Client: My target is a carboxymuconolactone decarboxylase-like domain-containing protein: MLKARMKNPAMVIPDVMQPIYALIGAVKKSGVPARTLELVHLRASQINGCGFCVDIGAREMKKAGETDERVFAVAAWRETPYFTDAERAALALAEAATRLSDRADPVPDDVWEEAARHYDEPALAALTLQIALTNLFNRFNVTTRQIAGSARLDARAENR

My starting nanobody is: EVQLVESGGGLVQPGGSLRLSCAASGRIFSRYIMAWYRQAPGKGRELVAGILPDGVTIYADSVKGRFTISRDNAKNTLYLQMNSLRPEDTAVYYCAAFREENPYLFLTGGKYGGYWGQGTLVTVSS

The two are predicted to dock like this:
């Protein structure tokens, strides 16, 4: 049975909207390519099992011009030739930083050092913030069981 | 479905005022996050102001104190009162609506799942 437990928490606590918008803006001003930020968002969302986030993220990437190959391969990026070395470093960082509780030393030196080869300090801060923001949205949606596609299904989703 | 039609754009002198309107047709206007976005030549689309179903408003820093967003649910109409206009406010202004289930699209300005009007041009020139 596919039903949300409640409204999205951001709609219940409206005071969170302005601060979240400001944080998104800070990430966008960093100079990290928008494509890279979307890769990080999609990968973290897949790891956290946020169907709502995965559906939206993949579709927004396609709307922005991403190929099917890149969108489909994000979950298994290591075994594909579709990502630059910088993008691979950002994806590895996103995975490690999302899985903080899975192991001791959850973001090991080799992951960090490879990211630092491609991104300067402001960009690394922005990538870290993007991952944190993505995890924030993942937790809002997964905890309250927000259903993928529900916001776009006017012909199907009648909440009367 | 929701259809959005903007009006009220035009040419105005710096320091002047304009009021934009967005007429919405379709279902349950009152349950939508309504917003104004703008796009200046050669720039990306940016949020100007948003208003949530409960009346909470959000403003870009660049317009705070000068612009006021409001909605009239009885008339299914969204408004943007623009005061103290500057040349930097020159842009095409878009009305947008997002279902309340998806604040992420509103916060990021994503096109998938949102409804958008055709835009109305505001030119501020001396």
């Amino acid at each position: 049975m596919l039903k949300a437990r409640m409204k999205n928490p951001a709609m219940v606590i409206p005071d969170v909207m302005q601060p979240i918008y400001a944080l998104i803006g800070a990430v966008k001003k960093s100079g990290v390519p928008a494509r890279t930020l979307e890769l990080v968002h999609l990968r973290a969302s897949q790891i956290n099992g946020c169907g709502f986030c995965v559906d939206i993220g993949a579709r927004e990437m396609k709307k922005a011009g991403e190929t099917d190959e890149r969108v489909f391969a994000v979950a298994a990026w290591r075994e594909t030739p579709y990502f630059t070395d910088a993008e691979r470093a950002a994806l590895a960082l996103a995975e490690a930083a999302t899985r903080l509780s899975d192991r001791a030393d959850p973001v090991p030196d080799d992951v960090w050092e490879e990211a630092a080869r491609h991104y300067d300090e402001p960009a690394l801060a922005a990538l870290t913030l993007q991952i944190a923001l993505t995890n924030l949205f993942n937790r809002f949606n997964v905890t309250t069981r927000q259903i993928a596609g529900s916001a776009r299904l006017d012909a199907r989703a009648e909440n009367r | 479905e929701v259809q959005l039609v903007e009006s009220g754009g035009g040419l105005v002198q710096p320091g002047g005022s304009l009021r934009l309107s967005c007429a919405a047709s379709g279902r349950i206007f009152s349950r939508y996050i309504m917003a104004w976005y703008r796009q200046a030549p050669g720039k990306g689309r940016e949020l100007v102001a948003g208003i949530l179903p409960d009346g909470v408003t959000i403003y870009a820093d660049s317009v705070k104190g000068r612009f006021t967003i409001s909605r009239d649910n009885a008339k299914n109409t969204l408004y943007l009162q623009m005061n103290s206009l500057r040349p930097e406010d020159t842009a095409v202004y878009y009305c947008a609506a997002f279902r309340e289930e998806n604040p992420y699209l509103f916060l990021t300005g994503g096109k998938y799942g949102g409804y958008w009007g055709q835009g109305t041009l505001v030119t501020v020139s001396s």

How does it sit?

Consultant: All structures and binding effects here are computed predictions rather than measurements. Numbering runs sequentially along each chain, not by an antibody scheme. The nanobody's CDR2 lies against target M11, P14, M17 and Q18, while CDR3 covers target M17, I20, Y21, I24 and F137 and reaches the charged R59, E60 and R152.

Client: What about the mutant D54S+T108Y?

Consultant: D54 in CDR2 grazes target P14; T108 in CDR3 meets target I24 and K28. Predicted affinity increases, making this the working design. Y108 lies against target I24 and F137 while S54 stays peripheral, so added hydrophobic contact probably helps.

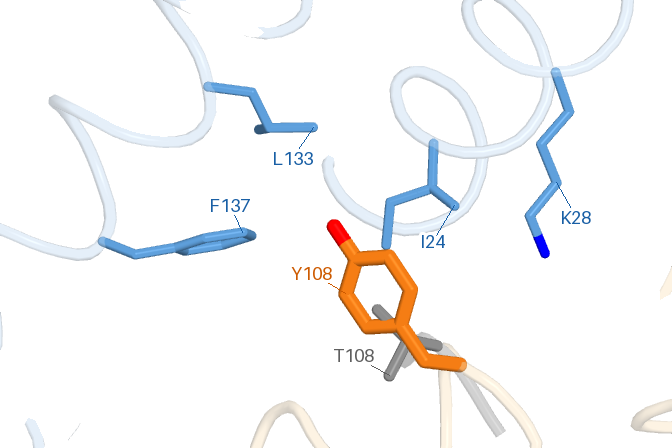
T108Y, old side chain gray and new orange, with target I24, K28 and F137 in blue. Each close-up shows one of several predicted models, with close polar atoms joined by dashes; only those that persist from model to model count as bonds in the text.

Client: And R99Y+E100L in CDR3?

Consultant: R99 brushes target A151, and E100 rests on target M11. This is a far poorer predicted binder. Both replacements keep those partners, and binder P53 leaves M11, which hardly explains so large a drop.

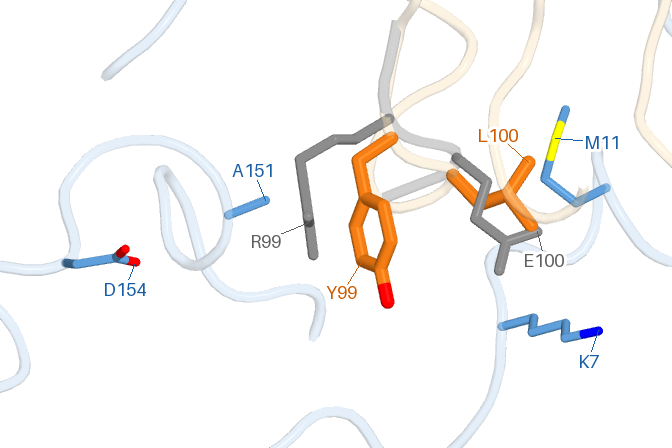
R99Y+E100L near target K7, M11, A151 and D154.

Client: I58N+Y104F+L107W?

Consultant: I58 in CDR2 and L107 in CDR3 share target M17 and Y21; Y104 hydrogen-bonds to target N8. Predicted affinity decreases sharply. No reliable pose emerges, so lost hydrophobic contact or crowding is only a guess.

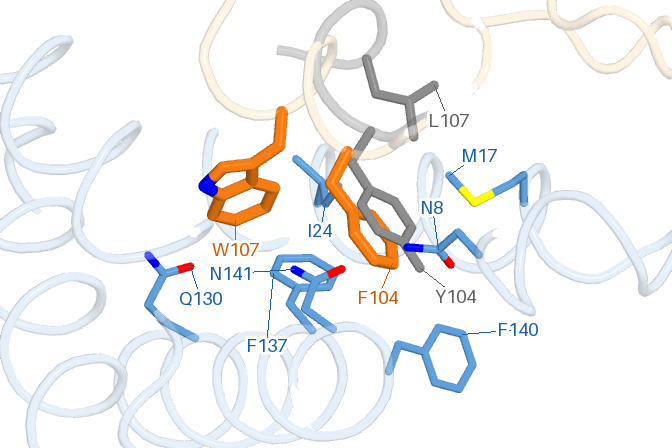
Y104F+L107W among target N8, M17, I24 and F137.

Client: N102T+F106P+L107N?

Consultant: N102 touches target F52, F106 target M17, and L107 the helix from M17 to I24. The mutant is much less likely to bind, by the model. Its placement is uncertain; proline may distort CDR3, and asparagine may suit that greasy helix poorly.

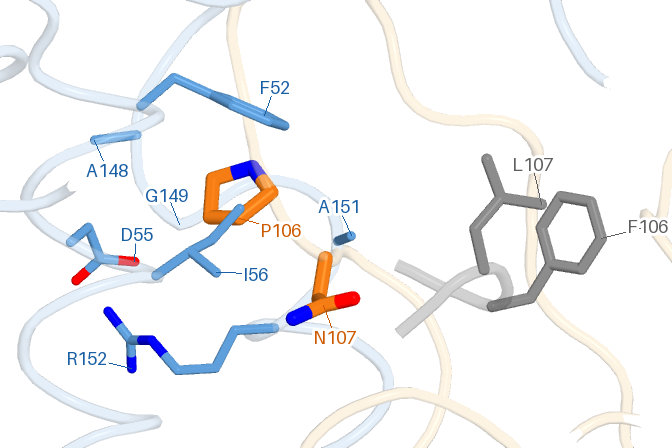
L107N+F106P laid onto the earlier pose, with target F52, I56 and R152.

Client: What does T57S+R99T do?

Consultant: T57 in CDR2 only skims target Q18, as R99 does A151. The pair is predicted to be neutral and is not kept. Both replacements remain marginal, presumably leaving little to gain or lose.

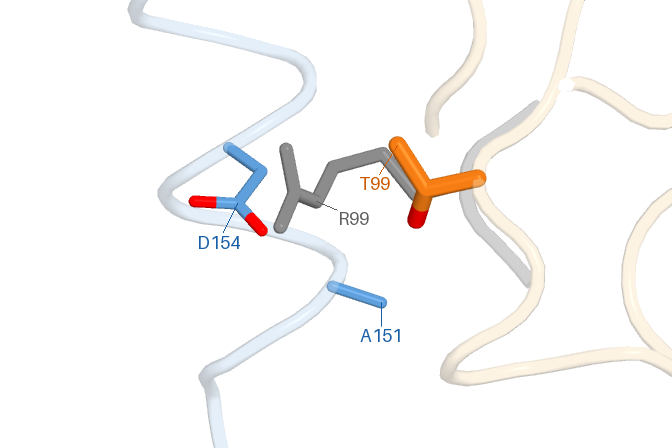
R99T beside target A151 and D154.

Client: L52T+K111M+Y112I?

Consultant: L52 in CDR2 touches target P14. In CDR3, K111 makes a backbone hydrogen bond with target K63, and Y112 hydrogen-bonds to target D55 and R152. This underperforms in silico. I112 still meets R152 but cannot make tyrosine's side-chain bonds, a plausible cost.

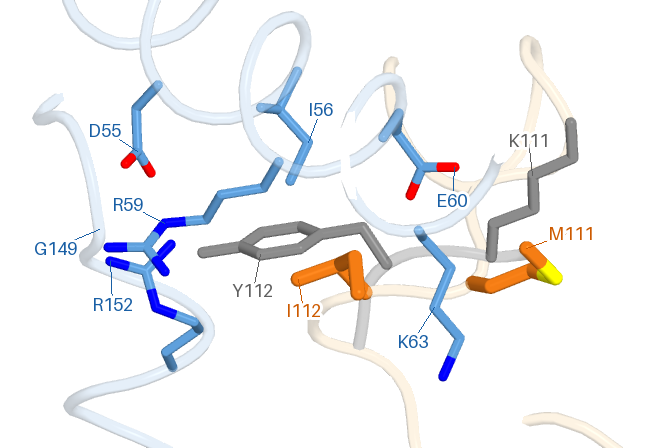
Y112I+K111M with target D55, R59, K63 and R152.

Client: L52I+L105F+F106Y?

Consultant: L52 sits on target P14, L105 grazes target E60, and F106 covers target M17. The combination is predicted to be strongly deleterious. The pose shifts, with all three replacements against M17, suggesting the bulkier loop fits the earlier arrangement badly.

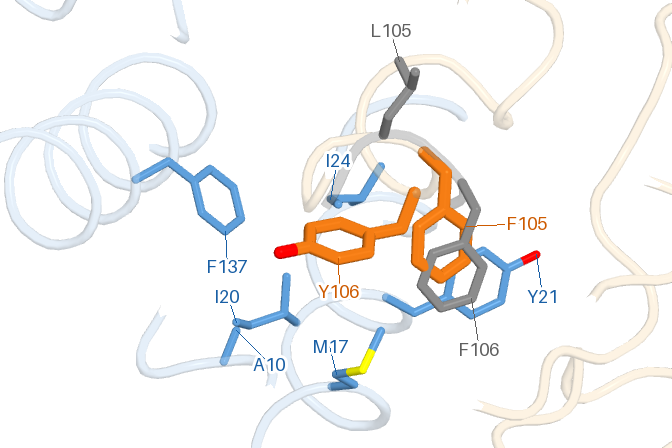
F106Y+L105F near target M17 and I20, with the old binder laid onto the new pose.

Client: How about V56Y+R99I+G114D?

Consultant: V56 in CDR2 contacts target P14, R99 skims target A151, and G114 in CDR3 has no steady partner. Predicted affinity decreases. Y56 spreads over target P14 to Q18, but the nanobody moves and Y104 loses target N8, perhaps outweighing that gain.

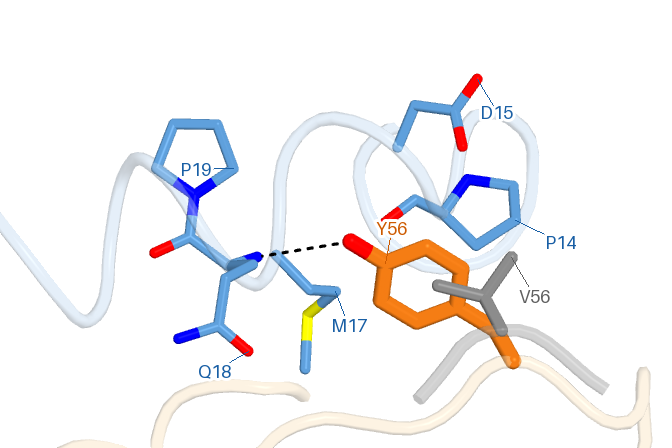
V56Y against target P14, D15, M17 and Q18.

Client: T57V+Y108R?

Consultant: T57 brushes target Q18; Y108 lies on target I24 and F137. This is a poorer predicted binder. R108 forms a salt bridge with target E38 but gives up both hydrophobic partners, apparently an unfavorable trade.

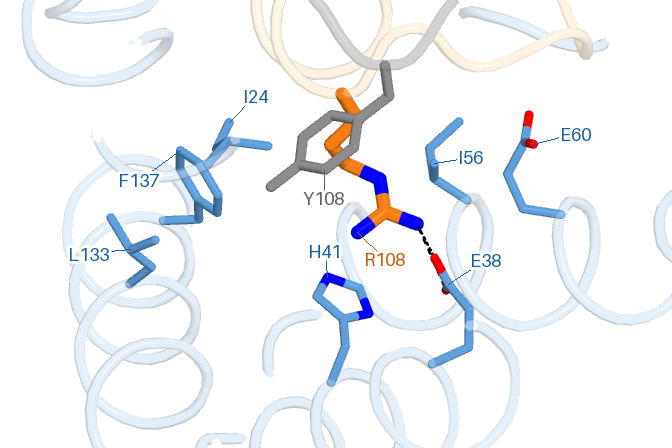
Y108R with target I24, E38, H41 and F137.

Client: I58L+R99I+L107I?

Consultant: I58 meets target M17, Q18 and Y21, R99 grazes target A151, and L107 spans target M17, I20, Y21 and I24. The mutant underperforms badly in silico. The pose shifts, L58 loses Y21 and I107 loses I20. Side-chain shape may therefore matter alongside hydrophobicity, though no mutation is isolated.

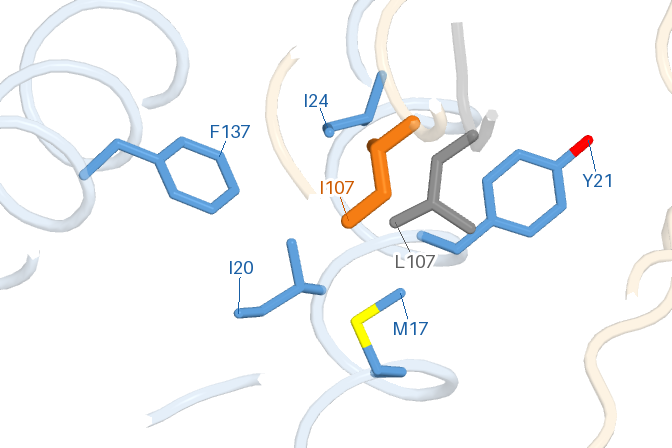
L107I among target M17, I20, Y21 and I24.

Client: V56T+F98Y+Y104R?

Consultant: V56 touches target P14, and F98 in CDR3 has no lasting contact. Y104 bonds to target N8 and lies against A10, M17, I20 and F137. This is a better predicted binder and becomes the working design. R104 hydrogen-bonds to target H41 and retains F137, while binder E100 pairs with target K7. Arginine's long stem and polar tip plausibly suit this mixed site.

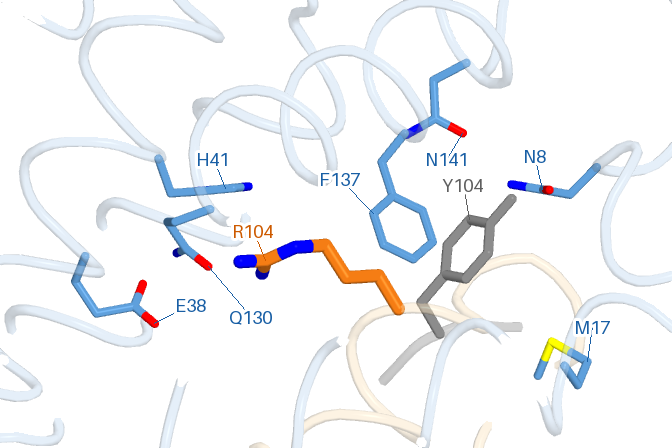
Y104R with target N8, E38, H41 and F137.

Client: R27K+L52I+T57Y?

Consultant: R27 in CDR1 has no steady partner, L52 now covers target M11, P14 and M17, and T57 skims target Q18. Predicted affinity decreases. I52 loses M17 and binder I58 loses target Q18 and Y21, suggesting a looser CDR2.

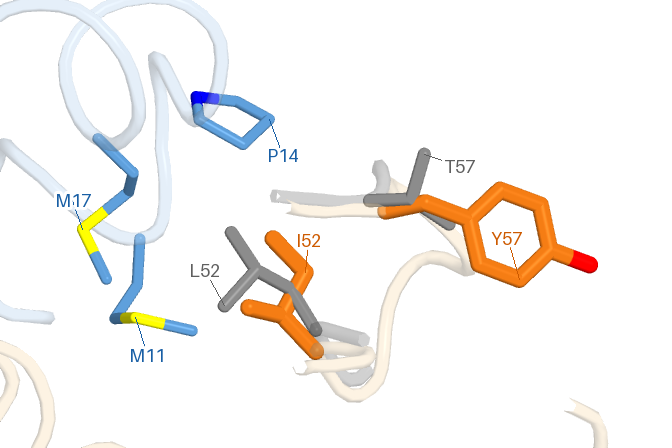
L52I+T57Y with target M11, P14 and M17.

Client: What about E101Q+P103V+K111E?

Consultant: In CDR3, E101 touches target F52 near the like-charged D154, P103 meets target N8, A10 and M17, and K111 has a backbone bond with target E60. This outperforms in silico and becomes the working design. Q101 hydrogen-bonds to D154, V103 adds target M11, E111 keeps the backbone bond, and R104 gains a salt bridge to target E38. Relieved repulsion and closer packing may both contribute.

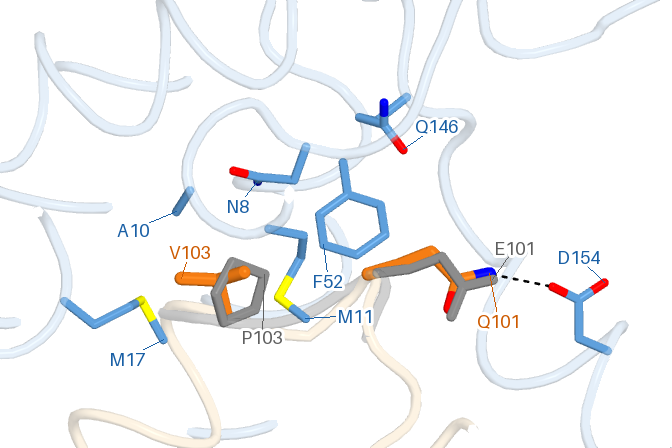
P103V+E101Q with target M11, M17, F52 and D154.

Client: V103M+Y108A?

Consultant: V103 nestles among target N8, A10, M11 and M17; Y108 leans on target I24 and K28. Predicted affinity decreases greatly. M103 trades N8, A10 and M11 for target F137, and A108 no longer reaches I24. Either loss could be responsible.

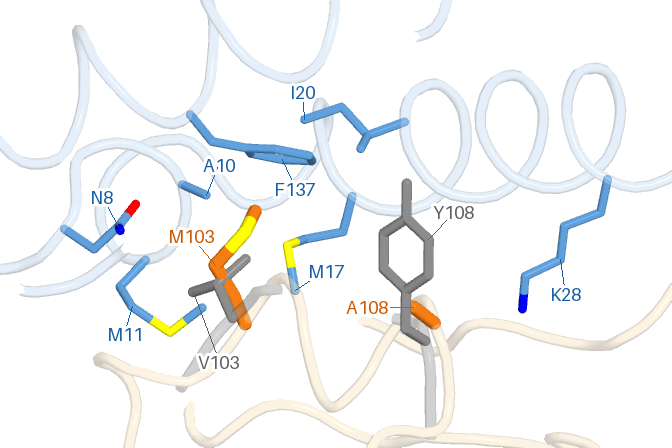
V103M+Y108A with target M11, M17, K28 and F137.

Client: L52F+I58L+V103W?

Consultant: All three original residues touch target M17, with L52 also on P14, I58 on Y21 and V103 on M11. The mutant is less likely to bind, by the model. W103 extends to target I20, F137 and F140, but R104 loses its salt bridge, so the bulk may disturb its neighbors.

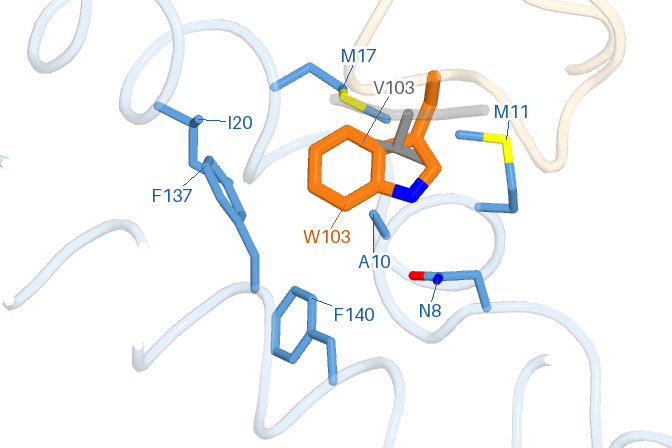
V103W among target N8, M17, I20, F137 and F140.

Client: Y32H+Y108M+E111R?

Consultant: Y32 in CDR1 hydrogen-bonds to target E158, Y108 covers target I24 and K28, and E111 has its backbone bond with target E60. Predicted affinity is essentially unchanged, and the working design stays. H32 only grazes E158, but M108 and R111 preserve the old contacts, which probably explains the tolerance.

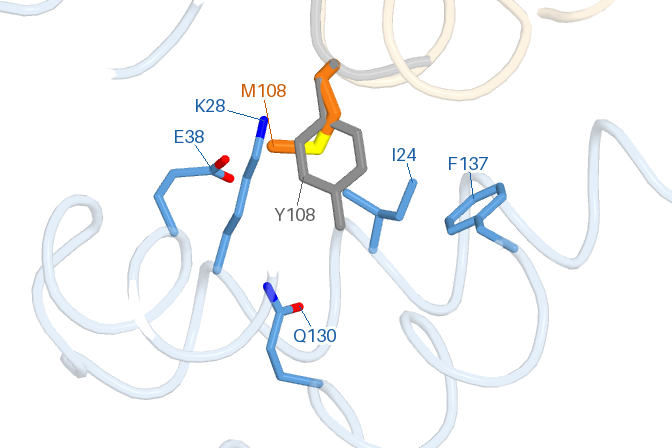
Y108M beside target I24 and K28.

Client: T56R+R99G?

Consultant: T56 touches target P14, and R99 now meets target D154 and forms a salt bridge with E158. This is predicted to be neutral and is not carried forward. G99 loses those contacts while R56 pairs with target D15; the effects may cancel, or both may be small.

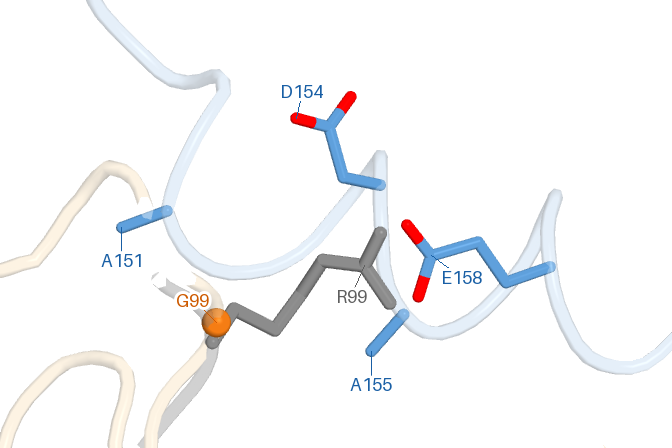
R99G near target D154 and E158.

Client: Which design comes out best?

Consultant: The one carrying D54S+V56T+F98Y+E101Q+P103V+Y104R+T108Y+K111E, a far better predicted binder than the start, with a confidently modelled interface: EVQLVESGGGLVQPGGSLRLSCAASGRIFSRYIMAWYRQAPGKGRELVAGILPSGTTIYADSVKGRFTISRDNAKNTLYLQMNSLRPEDTAVYYCAAYREQNVRLFLYGGEYGGYWGQGTLVTVSS

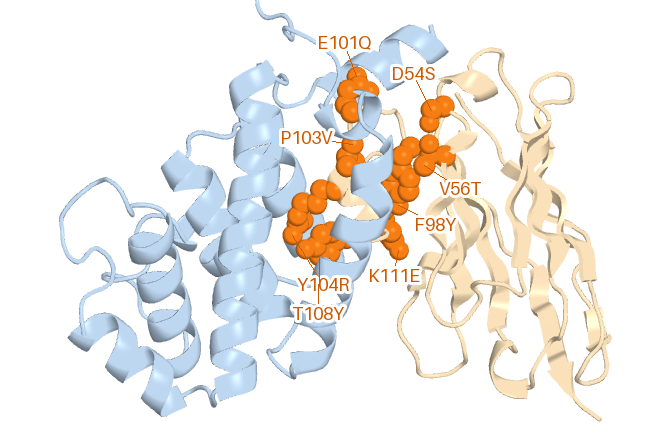
The final complex, target pale blue and binder pale orange, with mutated side chains as orange spheres.

Client: So what does this target want?

Consultant: The mutations come in groups, so individual roles are inferred. The predictions favor well-fitted hydrophobic side chains over target M11 to I24: binder L52, I58, V103, F106 and L107, with tyrosine or methionine at 108. Around these, they favor binder R104 facing target E38 and H41, uncharged Q101 beside target D154, and Y112 against target R59 and R152. Binder positions 99 and 111 look more tolerant. The predictions argue against extra bulk at 103, alanine or arginine at 108, and replacing L52, I58 or L107, even with an isomer.